# Substitutions in a minibinder against a bacterial PTS EIIA type-2 domain-containing protein

The binder covers a surface of helices, loops and a short stretch of strand on its target, a bacterial PTS EIIA type-2 domain-containing protein. This surface mixes exposed nonpolar side chains with histidines and charged groups, and the 65-residue binder lays two helices across it. All structures and outcomes are computed rather than measured, so each statement about binding is a prediction drawn from a modeled interface.

Target sequence: MDLTDNLKRQNIFLKAKSTNRWDLINEMVDLAAKNREVEPSDSDEIKKSLIDREKSMSTGIGNGVAIPHCTTAKVQDIIIVISIIPRGLDFDSIDNQPVKIVILLLVPKNKLTQHIKTLANIAKLMSNENLRNKLLAIKTPDGIIKTIKDFEKVKR

Starting binder sequence: ESLPLRILNEMERQVKKAERAYKYIFNNKKLSKKEYKEGIDTLFGVIQALDIVFEAQEAVRKAEQ

Co-folded model of the target and the binder:
């Protein structure tokens, strides 16, 4: 399953103003609600789930990447929001490096296998230094999507 | 709490203990490039294990309502 199958240009967030990971998670859920990927009335529940999961164990997997995520009954398909933050943000990552690429993932309930496979695909893609470096330099949502799609086809 | 939930809560504690151990190693040991990559791959497995435990905990709690 390719990440770009569920990635929409409106959910690529290049102008995040948050200065900490908790505010960023809230900001990214607010974007998803504005874009009607989630109902605005469900935002607080989704934010709580994401924050509780992140507090349980950081999703900062190293190399400047974090993957805040949760399962929720409030979405019908996988929802992906991507934020690129070249200045870096503290995520309590395993390697103590600032996070610059945040991939927020909402997964429908009862799709645990798909959840696990999606996390695996994201981690595999983000292990590619060339992809990470390109993403940090791209200034348009369409450019972000095209670049990720190109790397998915090469299977690096 | 029920026996199934006690078991799952203990699994959660062990997963979190593993994460702390890997973070300590990353911060306090010199790692080869291979060892660093293996550590990142293993952390990914720890994240997945925790997600599985959380889903199972929720299912048990719901069944016991």

Binder helix 1 runs past target Ser56 and Met57 to the target loop spanning Asp92 to Asn96. Helix 2 crosses target Ile61, Arg53 and His69 and the target helix that includes Leu112 to Ala123. Every substitution is in the binder, and each design is compared with the baseline, the best design up to that point.

## 1. Asp51Asn

Asp51Asn makes the binder far less likely to bind, by the model. In helix 2, Asp51 forms a salt bridge with target Arg53, hydrogen bonds to target His69 and lies against target His115. Asparagine is similar in size but neutral, which suggests that the charge matters. The variant cannot be placed reliably, so its contacts are unknown, and the starting sequence remains the baseline.

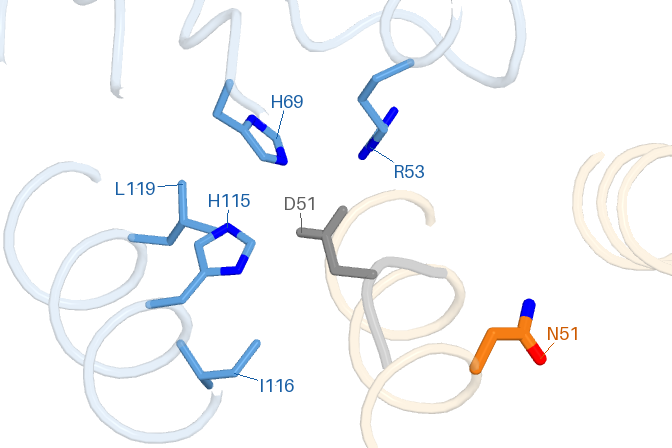
Asp51Asn laid onto the starting pose, with the old side chain in gray, the new one in orange and target residues, including Arg53, His69 and His115, in blue. The close-ups each come from a single predicted structure, whose polar contacts are dashed; the text goes by what most predictions agree on, which may be fewer bonds.

## 2. Leu50Met

Leu50Met leaves the modeled likelihood of binding about the same and is not kept. Leu50, in helix 2, rests against target Met57, and methionine also reaches target Arg53 and Ser56. Gains and losses elsewhere may cancel: binder Ile47, for example, adds a hydrogen bond from its backbone to target Arg53 but parts from Met57.

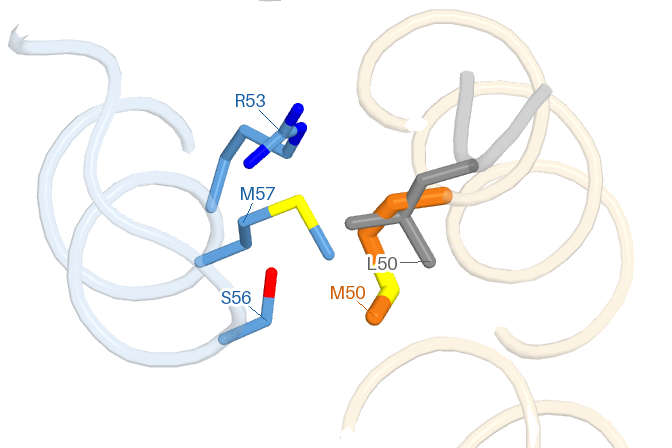
Leu50Met beside target Arg53, Ser56 and Met57.

## 3. Glu19Tyr

With Glu19Tyr, the model finds the design far more likely to bind, and it becomes the baseline. The helix 1 glutamate contacts only target Met57, whereas tyrosine spans Met57 and Ile94. A broad aromatic ring plausibly suits these nonpolar residues better than a carboxylate, which is costly to remove from water. The gain comes despite lost hydrogen bonds to target Asn96 and Thr71.

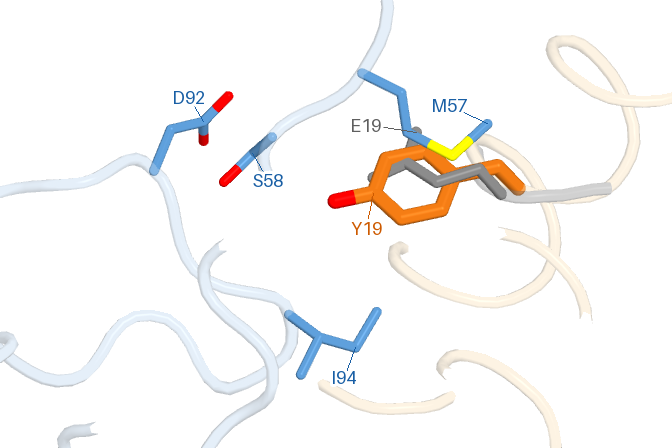
Glu19Tyr with target Met57, Ser58, Asp92 and Ile94.

## 4. Asn27Arg

The Asn27Arg design is about as likely to bind as the baseline, by the model, and is set aside. Asn27, in helix 1, hydrogen bonds to the backbone of target Ile94. Arginine instead bonds to the backbone of target Ser93 and forms a salt bridge with target Asp92. Binder Lys23 loses its hydrogen bond to the Asp92 backbone, so the two cations may compete for one site.

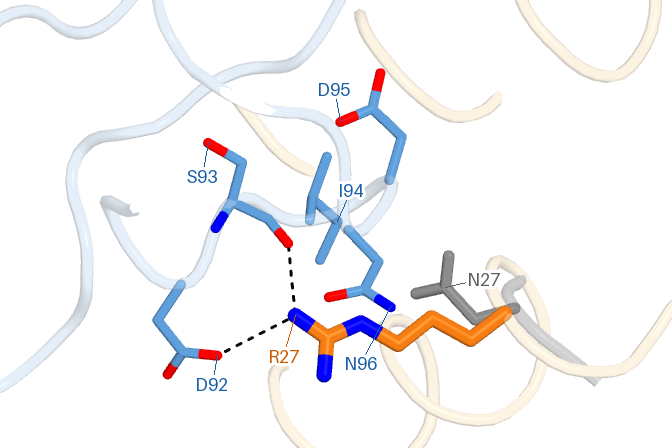
Asn27Arg along the target loop from Asp92 to Asn96.

## 5. Phe54Ser

Phe54Ser has little effect on the predicted likelihood of binding, and the baseline stands. The helix 2 ring lies across target Arg53 and Ser56, while serine makes no lasting contact. New hydrogen bonds, from binder Lys16 to target Ser56 and binder Glu55 to target Thr71, may compensate, or the ring may simply contribute little.

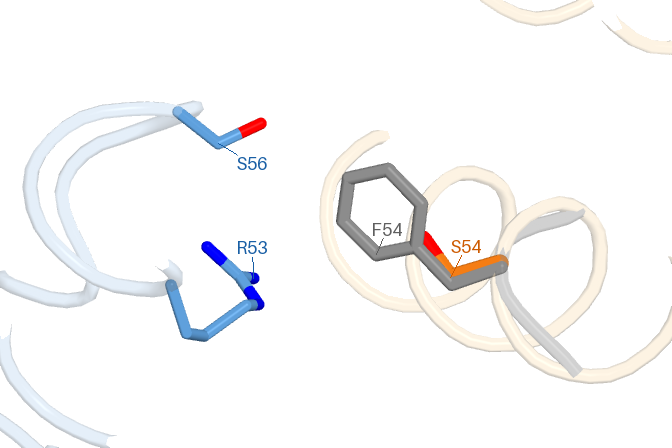
Phe54Ser near target Arg53 and Ser56.

## 6. Lys23Tyr

By the model, Lys23Tyr is far less likely to bind, and it is rejected. From helix 1, Lys23 forms a salt bridge with target Asp92, hydrogen bonds to the backbone of target Asp92 and Ser93, and leans on target Ile94. Tyrosine retains only the Ile94 contact, and binder Tyr36 loses its hydrogen bond to target Asn63. The loop appears to favor a positively charged hydrogen bond donor here.

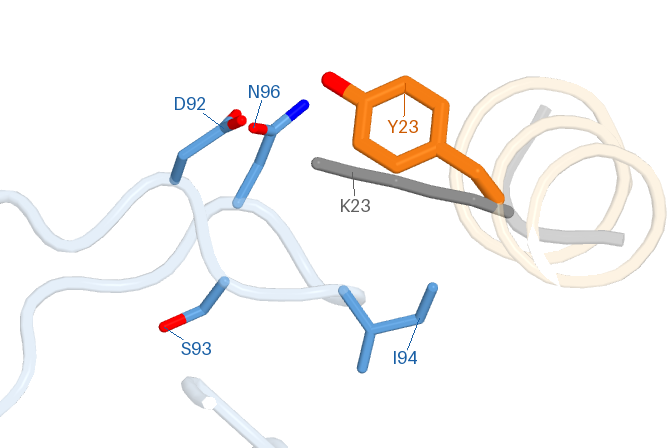
Lys23Tyr facing target Asp92, Ser93, Ile94 and Asn96.

## 7. Lys23Gln

Lys23Gln lowers the modeled likelihood of binding, so lysine stays. Glutamine only grazes target Asp92, Ser93 and Ile94, where lysine is closely engaged. Its amide can donate hydrogen bonds, but the side chain is shorter and uncharged. Binder Arg20 picks up a salt bridge with target Asp92, apparently without making up the loss.

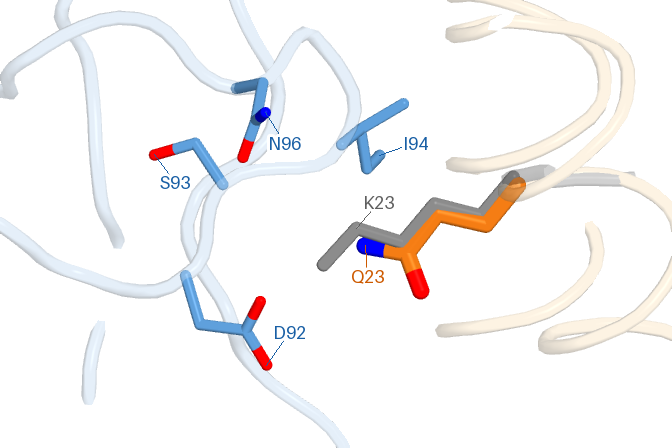
Lys23Gln beside target Asp92, Ser93, Ile94 and Asn96.

## 8. Asp51Leu

The model rates Asp51Leu far less likely to bind, and aspartate is retained. Leucine can form neither the salt bridge to target Arg53 nor the hydrogen bond to target His69. No dependable arrangement of the complex emerges, but the similar result with asparagine points to a need for the carboxylate.

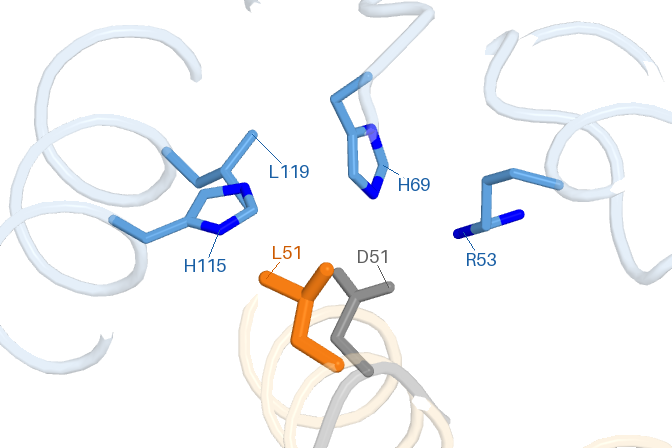
Asp51Leu with target Arg53, His69, His115 and Leu119.

## 9. Thr42Ile

After Thr42Ile, binding is predicted to be about as likely as before, and the substitution is not adopted. Neither side chain at this helix 2 position holds a contact with the target, so the added nonpolar surface presumably has nothing there to cover.

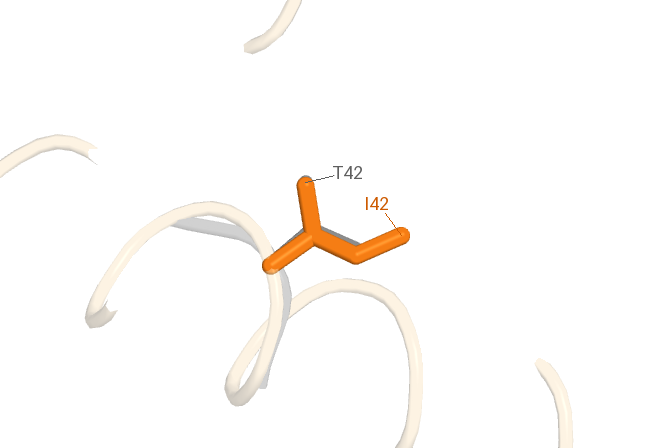
Thr42Ile, with no target residue close enough to be drawn.

## 10. Phe44Gly

Phe44Gly yields a design far less likely to bind, by the model, and is discarded. Phe44 covers target Leu119, Ala120 and Ala123, and glycine keeps none of these contacts. Leaving that nonpolar patch bare is a likely cause, and the flexibility of glycine may also destabilize helix 2.

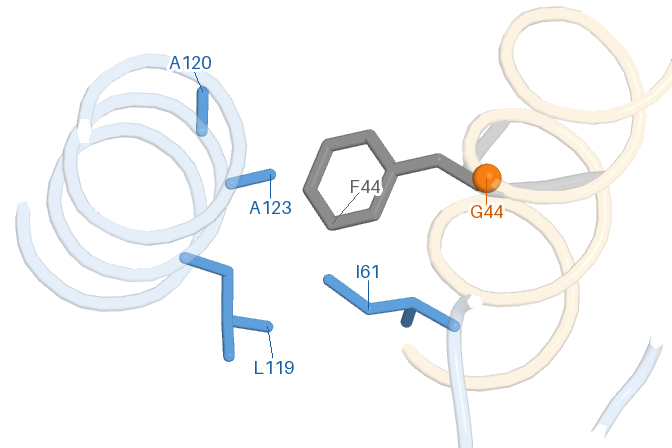
Phe44Gly opposite target Ile61, Leu119, Ala120 and Ala123.

## 11. Leu50Phe

The model sees little difference in binding likelihood with Leu50Phe, so leucine remains. Like methionine, phenylalanine keeps the contact with target Met57 and extends to target Arg53 and Ser56. Elsewhere, contact with target Thr71 is gained, while some packing against target Ile94 and Ile116 is lost. Position 50 seems to accept various nonpolar side chains without rewarding extra reach.

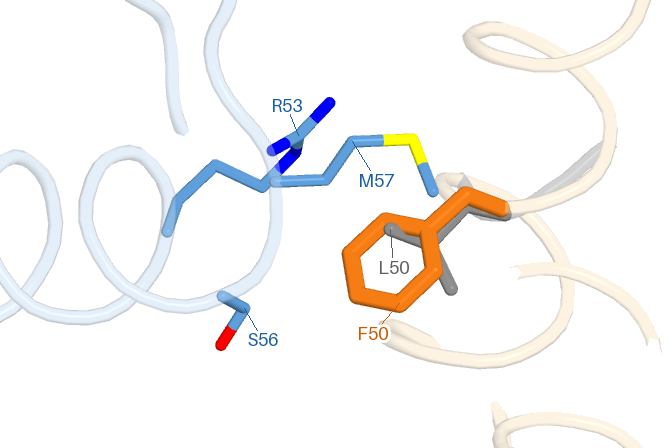
Leu50Phe against target Arg53, Ser56 and Met57.

## 12. Phe44Val

Phe44Val makes the design more likely to bind, by the model, and joins Glu19Tyr in the baseline. Valine gives up target Leu119 and Ala120, keeps Ala123 and gains Ile61. Hydrogen bonds also appear between binder Asp51 and target His115 and between binder Asn27 and target Asn96. Taken with the glycine result, this suggests that the site needs a nonpolar side chain and that a compact one lets the helix settle better.

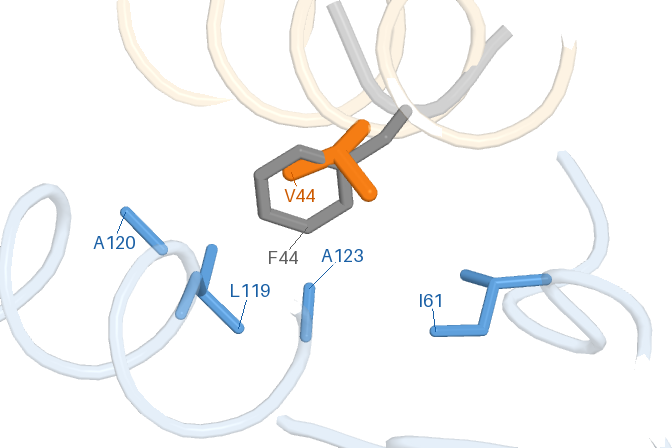
Phe44Val among target Ile61, Leu119, Ala120 and Ala123.

## 13. Lys23Arg

Lys23Arg is about level with the baseline in modeled likelihood of binding and is not carried forward. Arginine preserves the salt bridge to target Asp92, the backbone hydrogen bonds to Asp92 and Ser93 and the contact with Ile94, and it adds a hydrogen bond to target Asn96. The contrast with tyrosine and glutamine supports a preference for a long, positive side chain.

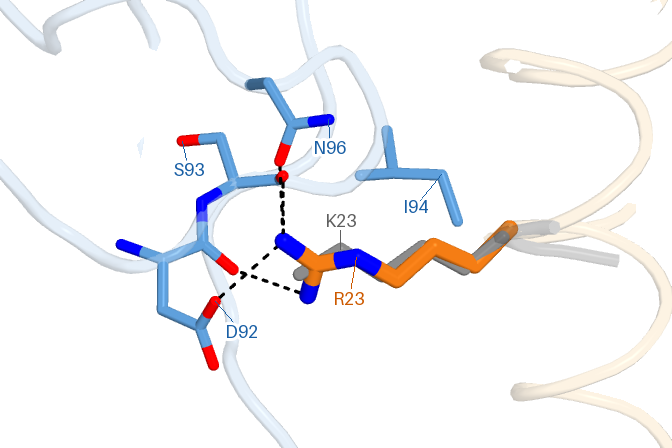
Lys23Arg next to target Asp92, Ser93, Ile94 and Asn96.

## 14. Gln48Trp

With Gln48Trp, binding becomes less likely in the model, and the baseline is unchanged. Gln48, in helix 2, both lies against target Ile116 and hydrogen bonds to its backbone. Tryptophan keeps the packing without the bond, and binder Ile52 loses contact with the same target residue. The bulky ring may crowd a spot that suits a slimmer polar group.

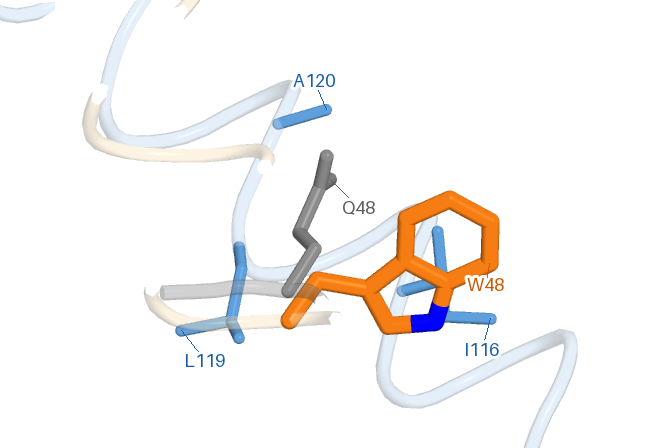
Gln48Trp near target Ile116, Leu119 and Ala120.

## 15. Ile40Val

The Ile40Val design is more likely to bind, by the model, and becomes the baseline. Isoleucine, in helix 2, sits against target Ile61, while valine, one carbon smaller, only brushes target Ile61 and Asn63. The contacts do not explain the improvement.

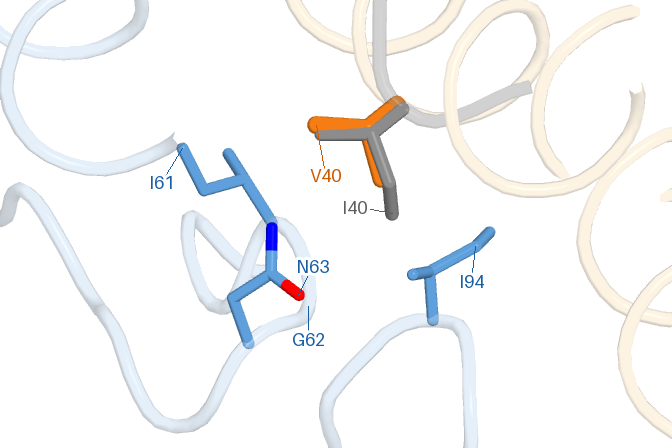
Ile40Val with target Ile61, Gly62, Asn63 and Ile94.

## 16. Val46Leu

Val46Leu scarcely shifts the predicted likelihood of binding, and valine is kept. On helix 2, valine rests on target Met57, which leucine only skims. Neighboring binder Ile47 gains contacts with target Met57 and Thr59, so the packing seems merely to be redistributed.

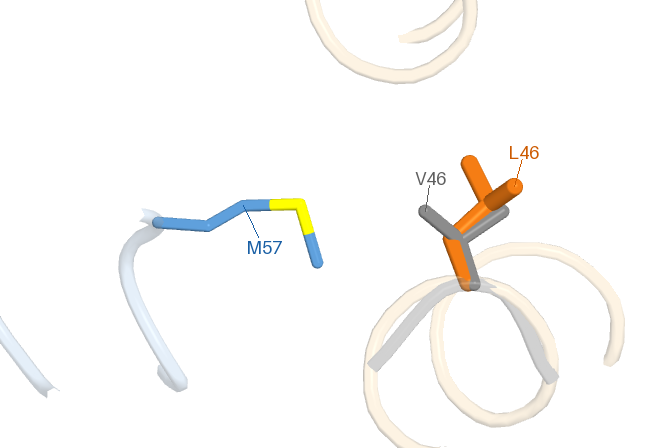
Val46Leu beside target Met57.

## 17. Tyr19Ile

Tyr19Ile leaves the binder far less likely to bind, according to the model, so tyrosine stays. Isoleucine still meets target Met57 but no longer reaches Ile94. Binder Val46 also parts from Met57, and binder Lys23 trades its hydrogen bond to the target Asp92 backbone for one to Asn96. Since glutamate also misses Ile94, spanning both target residues appears to matter more than nonpolar character alone.

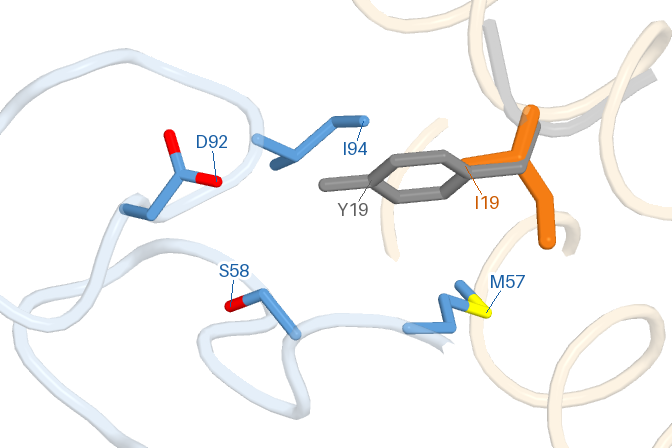
Tyr19Ile facing target Met57, Ser58, Asp92 and Ile94.

## 18. Tyr22Leu

Tyr22Leu raises the modeled likelihood of binding and enters the baseline. The helix 1 tyrosine makes only glancing contact with target Ile94, whereas leucine nestles against it, and binder Lys23 gains a hydrogen bond to target Asn96. A closer fit at this loop plausibly outweighs the lost contacts of binder Asn27 with target Asp95 and binder Val44 with target Ile61.

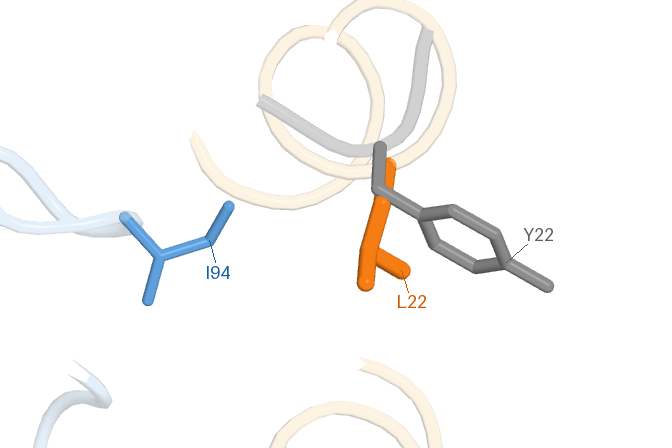
Tyr22Leu next to target Ile94.

## 19. Glu58Asp

By the model, Glu58Asp is about as likely to bind as the baseline, and it is not retained. Glu58, in helix 2, forms a salt bridge with target Lys109, which the shorter aspartate hardly reaches. The hydrogen bond from binder Lys23 to target Asn96 also disappears. The salt bridge may add little because water competes for charges at the edge of an interface.

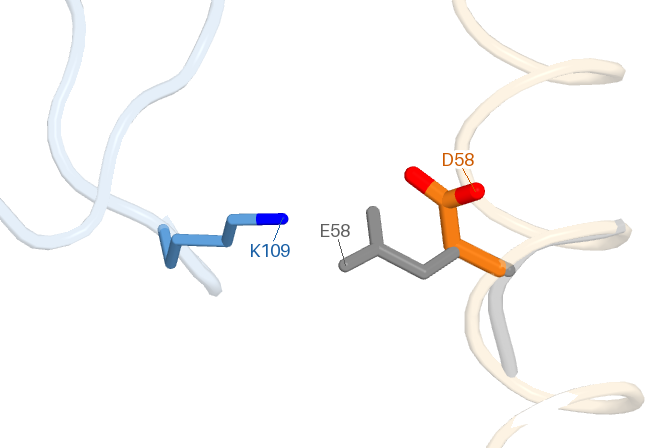
Glu58Asp near target Lys109.

## Final design and predicted preferences

The best design overall carries Glu19Tyr/Tyr22Leu/Ile40Val/Phe44Val and is far more likely to bind than the starting sequence, by the model. Its interface is predicted with confidence.

Final binder sequence: ESLPLRILNEMERQVKKAYRALKYIFNNKKLSKKEYKEGVDTLVGVIQALDIVFEAQEAVRKAEQ

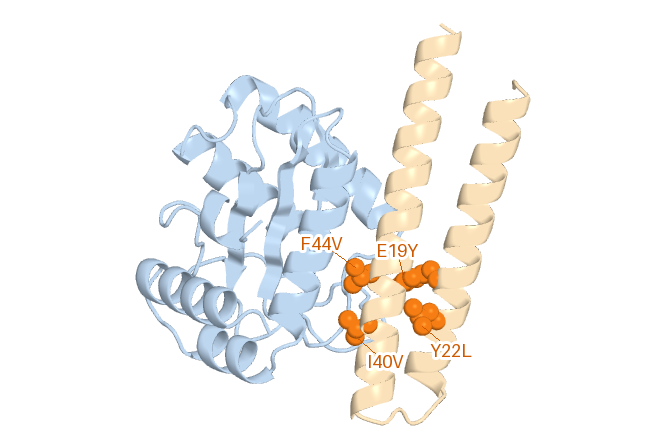
The final complex, with the target in pale blue, the binder in pale orange and the side chains of Glu19Tyr/Tyr22Leu/Ile40Val/Phe44Val as orange spheres.

The predictions favor a binder with two charged anchors. One is aspartate at position 51, facing target Arg53, His69 and His115. The other is lysine or arginine at position 23, engaging target Asp92 and the adjacent backbone. Every neutral replacement tried at either position is predicted to make binding less likely.

In the nonpolar contacts, the predictions favor a size matched to each site: tyrosine at binder position 19 to span target Met57 and Ile94, leucine at 22 against Ile94, and compact valines at 40 and 44, near target Ile61 and Ala123. Glutamine at binder position 48 supplies a hydrogen bond to the backbone of target Ile116. The changes to avoid, by the model, are removing either anchor's charge, losing the span at 19, stripping the side chain from 44 and placing tryptophan at 48. Binder positions 27, 42, 46, 50, 54 and 58 tolerate the substitutions tried, and added contacts there bring no clear predicted gain.